Substitutions in a nanobody against a Clostridium SGNH/GDSL hydrolase

The target is an SGNH/GDSL hydrolase family protein from Clostridium sp., possibly a single domain of it.

Target sequence: MINSVYVYGDSILRGTILDSSKKTYYSMKENIAQKLQEKFNICVNNKSKFGRTILKGAREIKAMLRKNEECDLVVLEYGGNDCDHRWCEVSINPEGEHIPNTPIDIFEKVYNEIISEIKSKGIQVAVTSLPPIDSERYFNWVTQNGLNKDNVLMWLKDKQTIAHYQELYSLTATKVALQNNCIYIDIRSEFLKQRDYREFMCEDGIHPNEKGQQLIEETISKYLNSHIAI

Starting nanobody, numbered sequentially along the chain: QVQLQESGGGVVGPGGSLRLACAFSGRTSDIQVVAWFRQTPGEERDFVAAISLRGGTTSYGDFVEGRFTITRDNAKNTVNLQMNFLKPEDTADYYCAAYSEGYYGGTVTYWGQGTQVTVSS

Folding the sequences together gives this model.
């Protein structure tokens, strides 16, 4: 029986939206935590935060586990920030080596380790895939404030490489979920089923807009419905 | 958040030199790259130079042609632009920008107020 849920992730599960007119981000007042609480009559603590990598998330989860607080399920959503690069460094040194914020082998290792630690406390784990991204929008977004577009593209070889990096991390999260017998929540496929998933994305190409956030909430609710006692 | 303040602008004759400074304060440990841009009225900003605060890698706009040198002093939270052999074409407002650790893509960018450089003909 699941009565207490913790959500650990980044801006995706935080409900972060780009305000294109101000070029700033805000968080929706009602996010997945409110939706799950209302639907299932359970307690949900959304600990998701802007910019989180699995490394930072794992430290926060370990701290929560040490407090021995009541928790029946942890929902995990990481990879988007892990797969990203320091584009300003790429811009000034396109012939150099540039590693993502969390190398893929470390991402996989830490993801496996934190899941094992959560399960060792008798807590169930759910892992989400990542929403797809729009490489063209994201390339324009990251290069808009004076970065050298030609340099960044030279390093990338193709703008689609951006989506390839993120897809690899989403697939790795899927692999980790399956290897550890986690509840798997496939957000990515629900976006890809749309005729044009880009209509569910903000101008930056990486954050779901309000329609996209609704889709995420519906998807998580659907997958958890068979696992949460009513 | 990061605040930037440019200084060192002024008036100089052709062939002269100026040294611009960009001082930054606030969450300076998050800053990855500091860059200089210049702008003339009615034009978009042109890239002048950039330096990585961590690795010291530099990059220059083509028009610099070896005349400018960007340096960093991480202890003082400053980046300097030494400008030599100045030409009338270098007359512009010079702005520093700090590219800071961002989210899910998109570097957070901070801009200074600018400092005027005038090379009299």
């Amino acid at each position: 029986m699941i009565n207490s849920v913790y959500v650990y992730g980044d801006s995706i599960l935080r409900g972060t939206i780009l305000d294109s007119s101000k070029k700033t981000y805000y968080s929706m007042k009602e996010n997945i935590a409110q939706k799950l609480q209302e639907k299932f009559n359970i307690c949900v603590n959304n600990k998701s935060k802007f910019g989180r990598t699995i490394l930072k998330g794992a430290r926060e989860i370990k701290a929560m586990l040490r407090k021995n607080e009541e928790c029946d399920l942890v929902v995990l959503e990481y990879g988007g920030n892990d797969c990203d690069h320091r584009w300003c460094e790429v811009s000034i040194n396109p012939e150099g080596e540039h590693i993502p914020n969390t190398p893929i082998d470390i991402f996989e290792k830490v993801y496996n380790e934190i899941i094992s630690e959560i399960k060792s406390k008798g807590i169930q784990v759910a892992v989400t895939s990542l929403p797809p991204i729009d490489s063209e929008r994201y390339f324009n977004w990251v290069t808009q404030n004076g970065l050298n577009k030609d340099n960044v593209l030279m390093w990338l070889k193709d703008k689609q490489t951006i989506a390839h990096y993120q897809e690899l991390y989403s697939l790795t999260a899927t692999k980790v979920a399956l290897q550890n017998n986690c509840i798997y929540i496939d957000i990515r496929s629900e976006f890809l089923k749309q005729r044009d998933y880009r209509e569910f994305m903000c101008e930056d190409g990486i954050h779901p807009n309000e329609k996209g956030q609704q889709l995420i909430e519906e998807t998580i609710s659907k997958y958890l419905n068979s696992h949460i006692a009513i | 958040q990061v605040q930037l303040q440019e200084s060192g602008g002024g008036v100089v004759g052709p062939g002269g030199s100026l040294r611009l400074a960009c001082a930054f304060s606030g969450r300076t440990s998050d800053i990855q790259v500091v860059a200089w841009f210049r702008q003339t009225p009615g034009e978009e900003r042109d890239f002048v130079a950039a330096i990585s605060l961590r690795g010291g890698t530099t990059s220059y706009g083509d028009f610099v042609e070896g005349r400018f040198t960007i340096t960093r002093d991480n202890a003082k939270n400053t980046v300097n632009l030494q400008m030599n052999f100045l030409k009338p074409e270098d007359t512009a407002d010079y702005y520093c920008a700090a590219y800071s650790e961002g989210y899910y893509g998109g570097t957070v960018t901070y801009w200074g107020q600018g400092t005027q450089v005038t090379v009299s003909s």

All structures and binding effects here are model predictions, and experiments might show something different.

The starting nanobody is the initial reference. The first design changes T to V at position 107 in CDR3, where the threonine makes no stable target contact. This substitution is predicted to weaken affinity greatly. The valine only grazes target W87, C88, V142, N145 and L147, while binder V33 and Y99 lose packing against target E89 and N145, respectively. It may unsettle these contacts while adding little of its own.

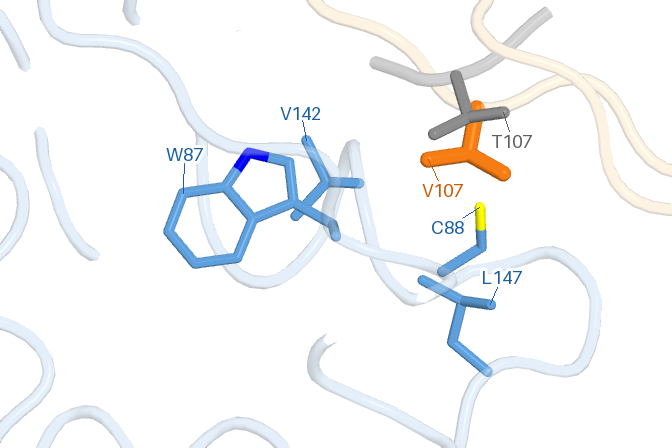
T to V at position 107 near target W87, C88, V142 and L147, with the old side chain gray, the new one orange and target residues blue. Only one of the repeated predictions is pictured each time, with dashes for its possible hydrogen bonds; the discussion ignores those that don't recur across predictions.

The second design changes Q to L at position 32 in CDR1 and E to H at position 101 in CDR3. The glutamine lies against target R86 and C88, and the glutamate has no lasting contact. The model estimates that the pair boosts binding, and it becomes the reference. Binder L32 keeps the glutamine's partners, while H101 packs against target D84 and hydrogen-bonds to target N101. Removing a negative charge near D84 plausibly helps, although the two effects cannot be separated.

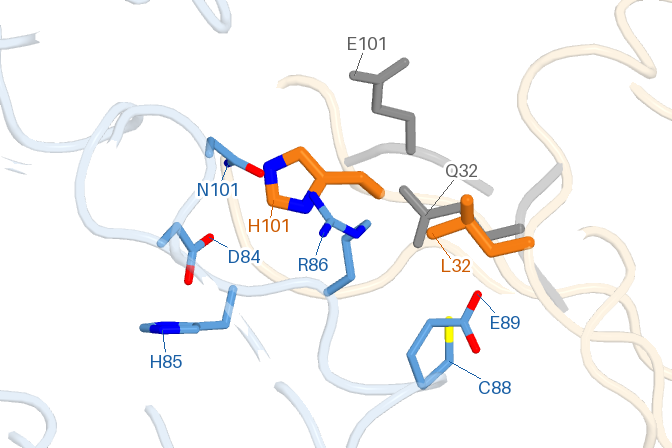
Q to L at position 32 and E to H at position 101, with target D84, R86, C88 and N101.

The third design changes V to P at position 33 and Y to K at position 104. The valine contacts target C88, E89 and I92, and the tyrosine meets T16, Y25 and F50. Together these are expected to lower affinity sharply, so the reference stands. No reliable binding arrangement emerges. Proline may distort CDR1, or lysine may bring a charge among largely aromatic neighbors.

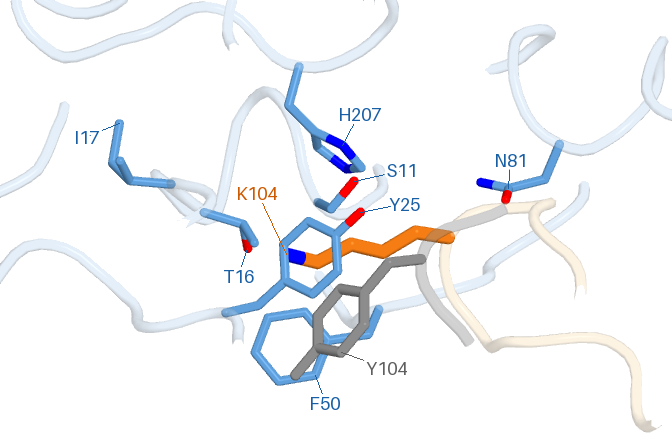
Y to K at position 104, overlaid on the earlier design's pose, with target T16, Y25 and F50.

The fourth design changes Y to G at position 104 and T to V at position 107. The tyrosine rests on target T16, Y25 and F50, and the threonine now brushes W87, C88, V142 and L147. Carrying both, the binder is predicted to attach more firmly, and it becomes the reference. Binder G104 makes only light contacts, but V107 packs against the hydrophobic target residues W87, V142 and L147. Because this valine fared poorly in the starting sequence, context matters; removing the tyrosine may let the loop settle differently.

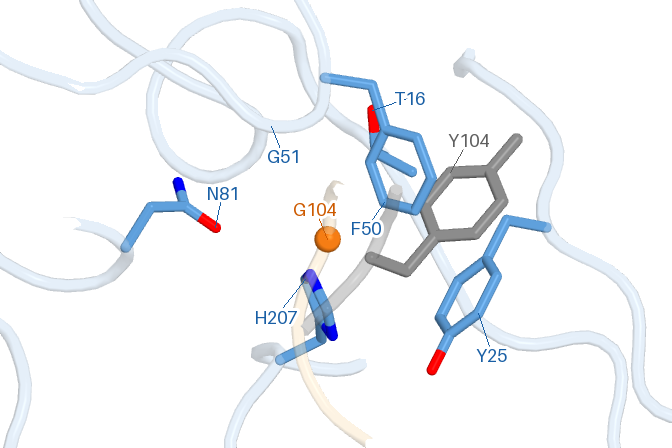
Y to G at position 104, with target T16, Y25, F50 and N81.

The fifth design changes T to L at position 109, which lies against target N145. This variant should, by prediction, bind far less tightly than the reference and is dropped. Leucine still reaches N145, but binder L32, F37 and S52 lose packing with target E89, G146 and I92, respectively. A larger, nonpolar side chain beside the polar asparagine may shift the whole binder.

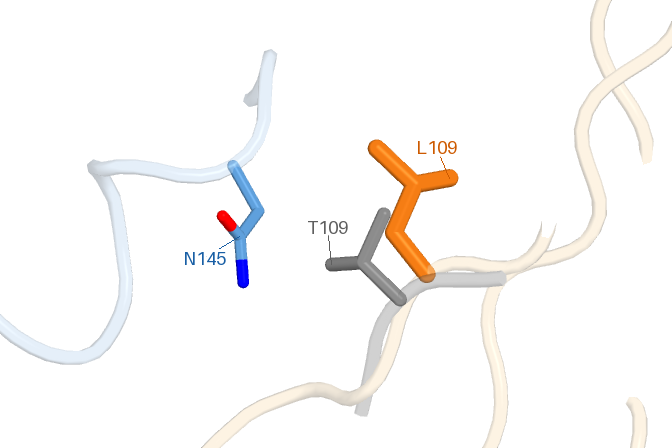
T to L at position 109, with target N145.

The sixth design changes L to A at position 32 and Y to G at position 103. The leucine contacts target R86, C88 and E89, whereas the tyrosine only skims G51 and N81. Computationally, this binder performs comparably to the reference, which is retained. Alanine keeps only E89, and the glycine remains loosely engaged. A new hydrogen bond from the binder G105 backbone to target W141 may offset the losses.

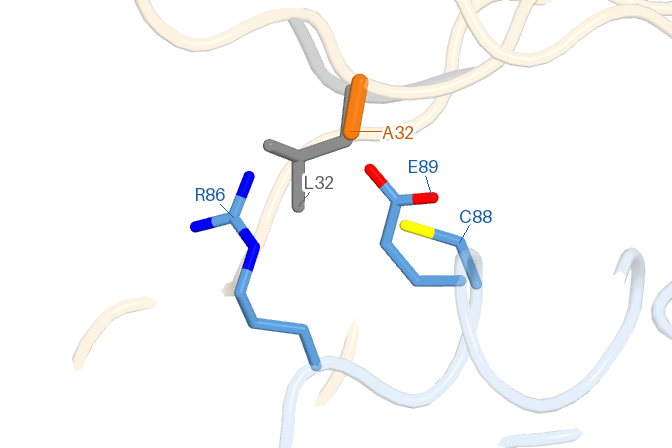
L to A at position 32, with target R86, C88 and E89.

The seventh design changes G to H at position 105 and V to I at position 107. The glycine lightly touches target N81, D84, Y138 and I206, and the valine sits against W87, V142 and L147. The pair leaves predicted affinity about as it is and is not adopted. Histidine finds no stable partner, while isoleucine packs against target W87 and C88, apparently preserving enough hydrophobic contact.

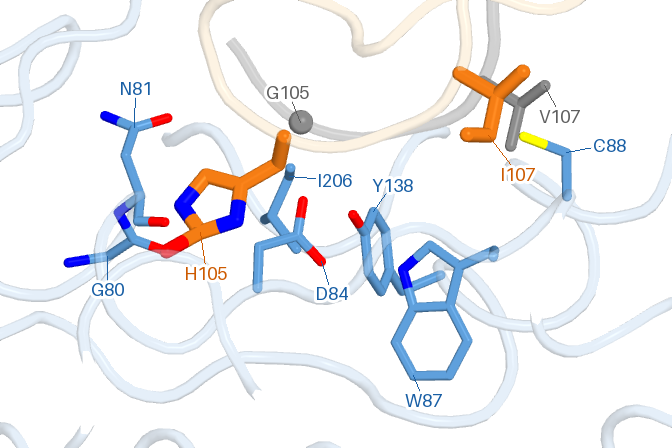
G to H at position 105 and V to I at position 107, with target N81, W87, C88 and Y138.

The eighth design changes Y to T at position 99 and V to M at position 107. The tyrosine packs against target C88, N145 and L147 and hydrogen-bonds to the N145 backbone; the valine meets W87, V142 and L147. The model estimates that binding is greatly diminished, and both are discarded. The complex cannot be placed with confidence. Altering two residues that share target L147 may disrupt one hydrophobic cluster.

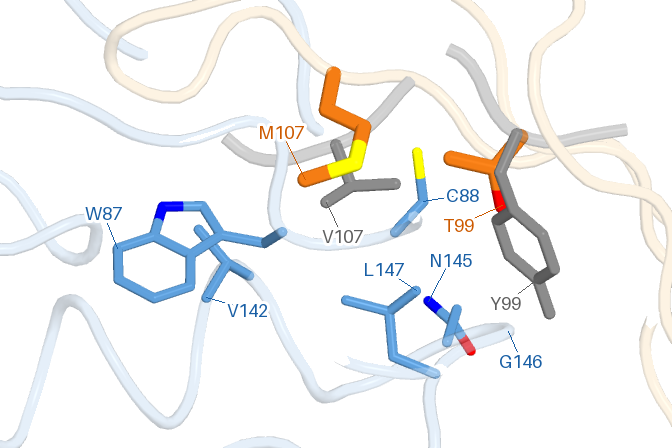
Y to T at position 99 and V to M at position 107, with target W87, C88, V142 and L147.

The ninth design changes Y to N at position 99 and G to N at position 106. The tyrosine spans target C88, N145 and L147, and the glycine backbone hydrogen-bonds to Y138. The pair is expected to lower affinity substantially, leaving the reference in place. Binder N99 retains only C88. Binder N106 packs against and hydrogen-bonds to target W141, but S52 loses its hydrogen bond to target E89. Lost hydrophobic coverage or crowding at 106 could be responsible.

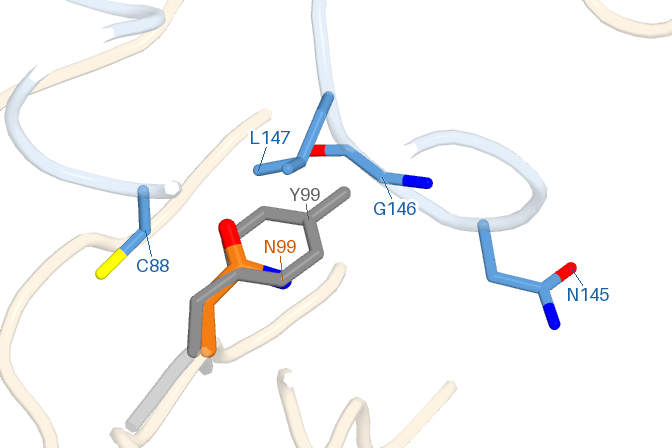
Y to N at position 99, with target C88, N145 and L147.

The tenth design changes Y to F at position 103 and G to M at position 106. The tyrosine grazes target G51 and N81, and the glycine backbone bonds to Y138. Carrying these, the binder is predicted to attach much less firmly, and neither is kept. Phenylalanine packs against target F50 and G51, and methionine against Y25 and W141, but the Y138 bond disappears. Both designs that replace G106 fare badly, suggesting a need for glycine, though neither isolates it.

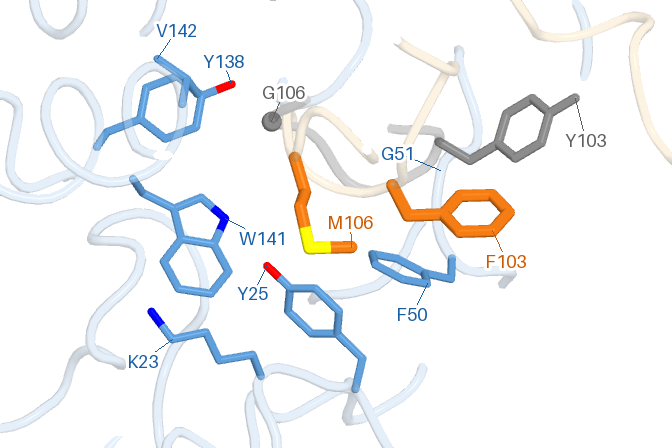
Y to F at position 103 and G to M at position 106, with target Y25, F50, Y138 and W141.

The eleventh design changes S to G at position 59 in CDR2 and H to N at position 101. The serine brushes target I92; the histidine contacts D84 and R86 and hydrogen-bonds to target N101. In the model, this variant should bind less tightly, so the reference stays. Glycine still brushes I92, but the asparagine keeps only R86, making the lost histidine contacts the likelier cause.

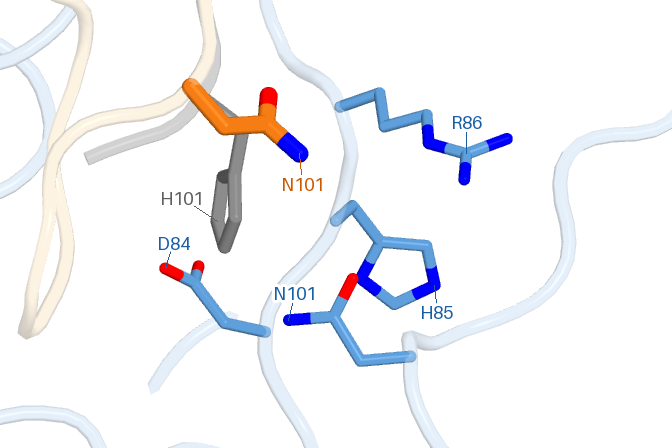
H to N at binder position 101, with target D84, R86 and N101.

The twelfth design changes Y to F at position 99, removing the hydroxyl from a residue that contacts target C88 and L147 and bonds to the N145 backbone. Computationally, it binds comparably to the reference, which is retained. Phenylalanine covers target C88, G146 and L147, and binder T109 now bonds to the N145 backbone. Nonpolar bulk appears to matter more than the hydroxyl.

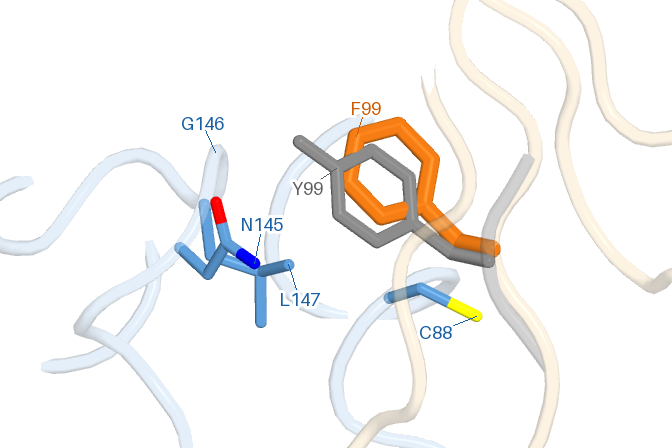
Y to F at position 99, with target C88, G146 and L147.

The thirteenth design changes L to I at position 32, which contacts target R86, C88 and E89. This weakens predicted affinity and is set aside. Isoleucine keeps all these partners, but binder S52 and T57 lose packing with target I92. Similar losses are tolerated in other designs, so the contacts do not clearly explain the result.

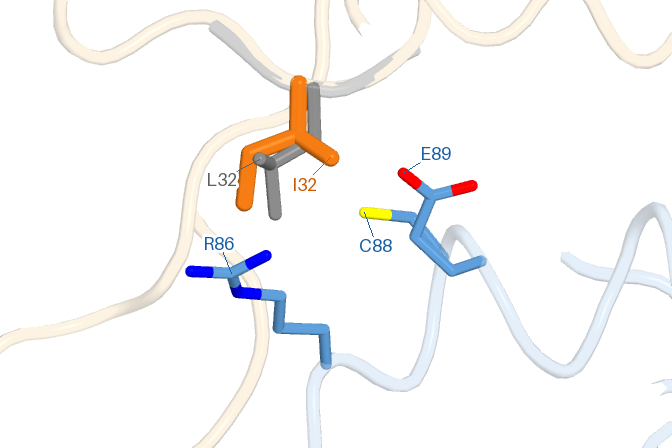
L to I at position 32, with target R86, C88 and E89.

The fourteenth design changes G to L at both positions 104 and 105, where the glycines lightly touch a target surface including N81 and I206. The model estimates that binding is diminished, and the glycines stay. Binder L104 packs against target D10, G80, N81 and I206 and forms a backbone hydrogen bond to N81, while L105 meets Y25 and F50. These gains may be outweighed by loop strain or by covering the charged D10.

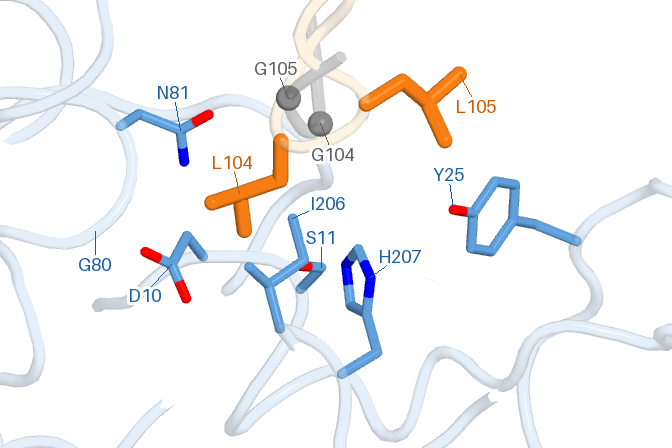
G to L at positions 104 and 105, with target D10, Y25, N81 and I206.

The fifteenth design changes Y to M at position 99 and G to A at position 105. The tyrosine engages target C88, N145 and L147, and the glycine skims N81, D84, Y138 and I206. The pair is expected to leave affinity roughly intact, and the reference is unchanged. Methionine covers the same residues as phenylalanine did, again suggesting that a large nonpolar side chain suffices. Alanine meets target Y25, and its backbone hydrogen-bonds to W141.

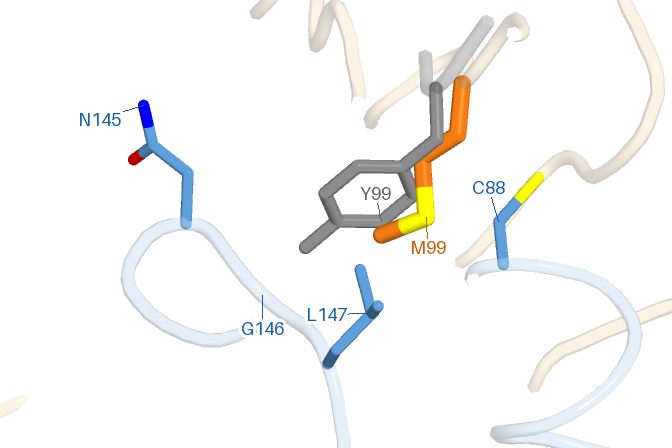
Y to M at position 99, with target C88, G146 and L147.

The sixteenth design changes G to R at position 102, which has no persistent target contact. Carrying arginine, the binder is predicted to attach more firmly and becomes the reference. Binder R102 packs against target F50, possibly through a cation–π interaction. Binder Y103 now packs against target G51 and T53 and hydrogen-bonds to R86, gains that seem to outweigh the lost bond between binder G106 and target Y138.

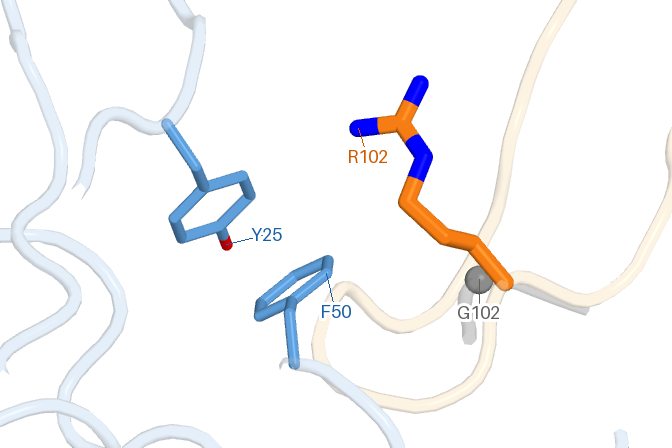
G to R at position 102, with target Y25 and F50.

This design is the best overall, with a confidently modelled interface and far better predicted binding than the start. It carries Q to L at position 32, E to H at 101, G to R at 102, Y to G at 104 and T to V at 107.

Final sequence: QVQLQESGGGVVGPGGSLRLACAFSGRTSDILVVAWFRQTPGEERDFVAAISLRGGTTSYGDFVEGRFTITRDNAKNTVNLQMNFLKPEDTADYYCAAYSHRYGGGVVTYWGQGTQVTVSS

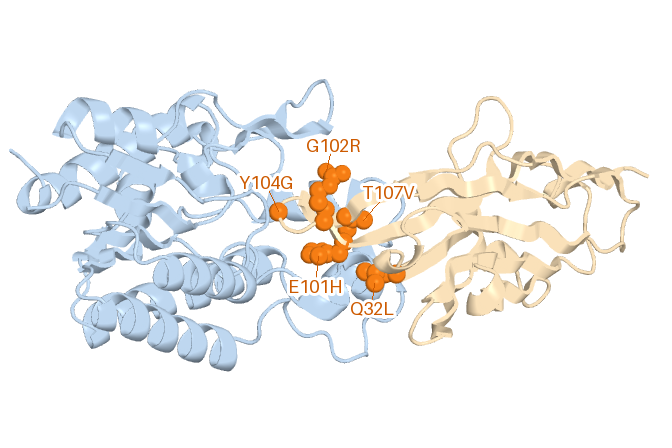
The final complex, with the target pale blue, the binder pale orange and side chains that differ from the start as orange spheres.

The predictions favor a binder that covers target W87, C88, V142 and L147 with a large nonpolar or aromatic residue at 99 and, in the later loop context, valine or isoleucine at 107. They favor histidine at 101 beside target D84 and N101, arginine at 102 against F50, and threonine at 109 beside N145. Binder L32, V33, S52 and T57 hold the target stretch from R86 to N93. Glycines at 104 to 106 suit the loop, although 105 appears more tolerant. The predictions disfavor leucine at 109 and isoleucine at 32. On evidence from paired substitutions only, they also disfavor small polar residues at 99, proline at 33, lysine or leucine at 104, and replacing G106.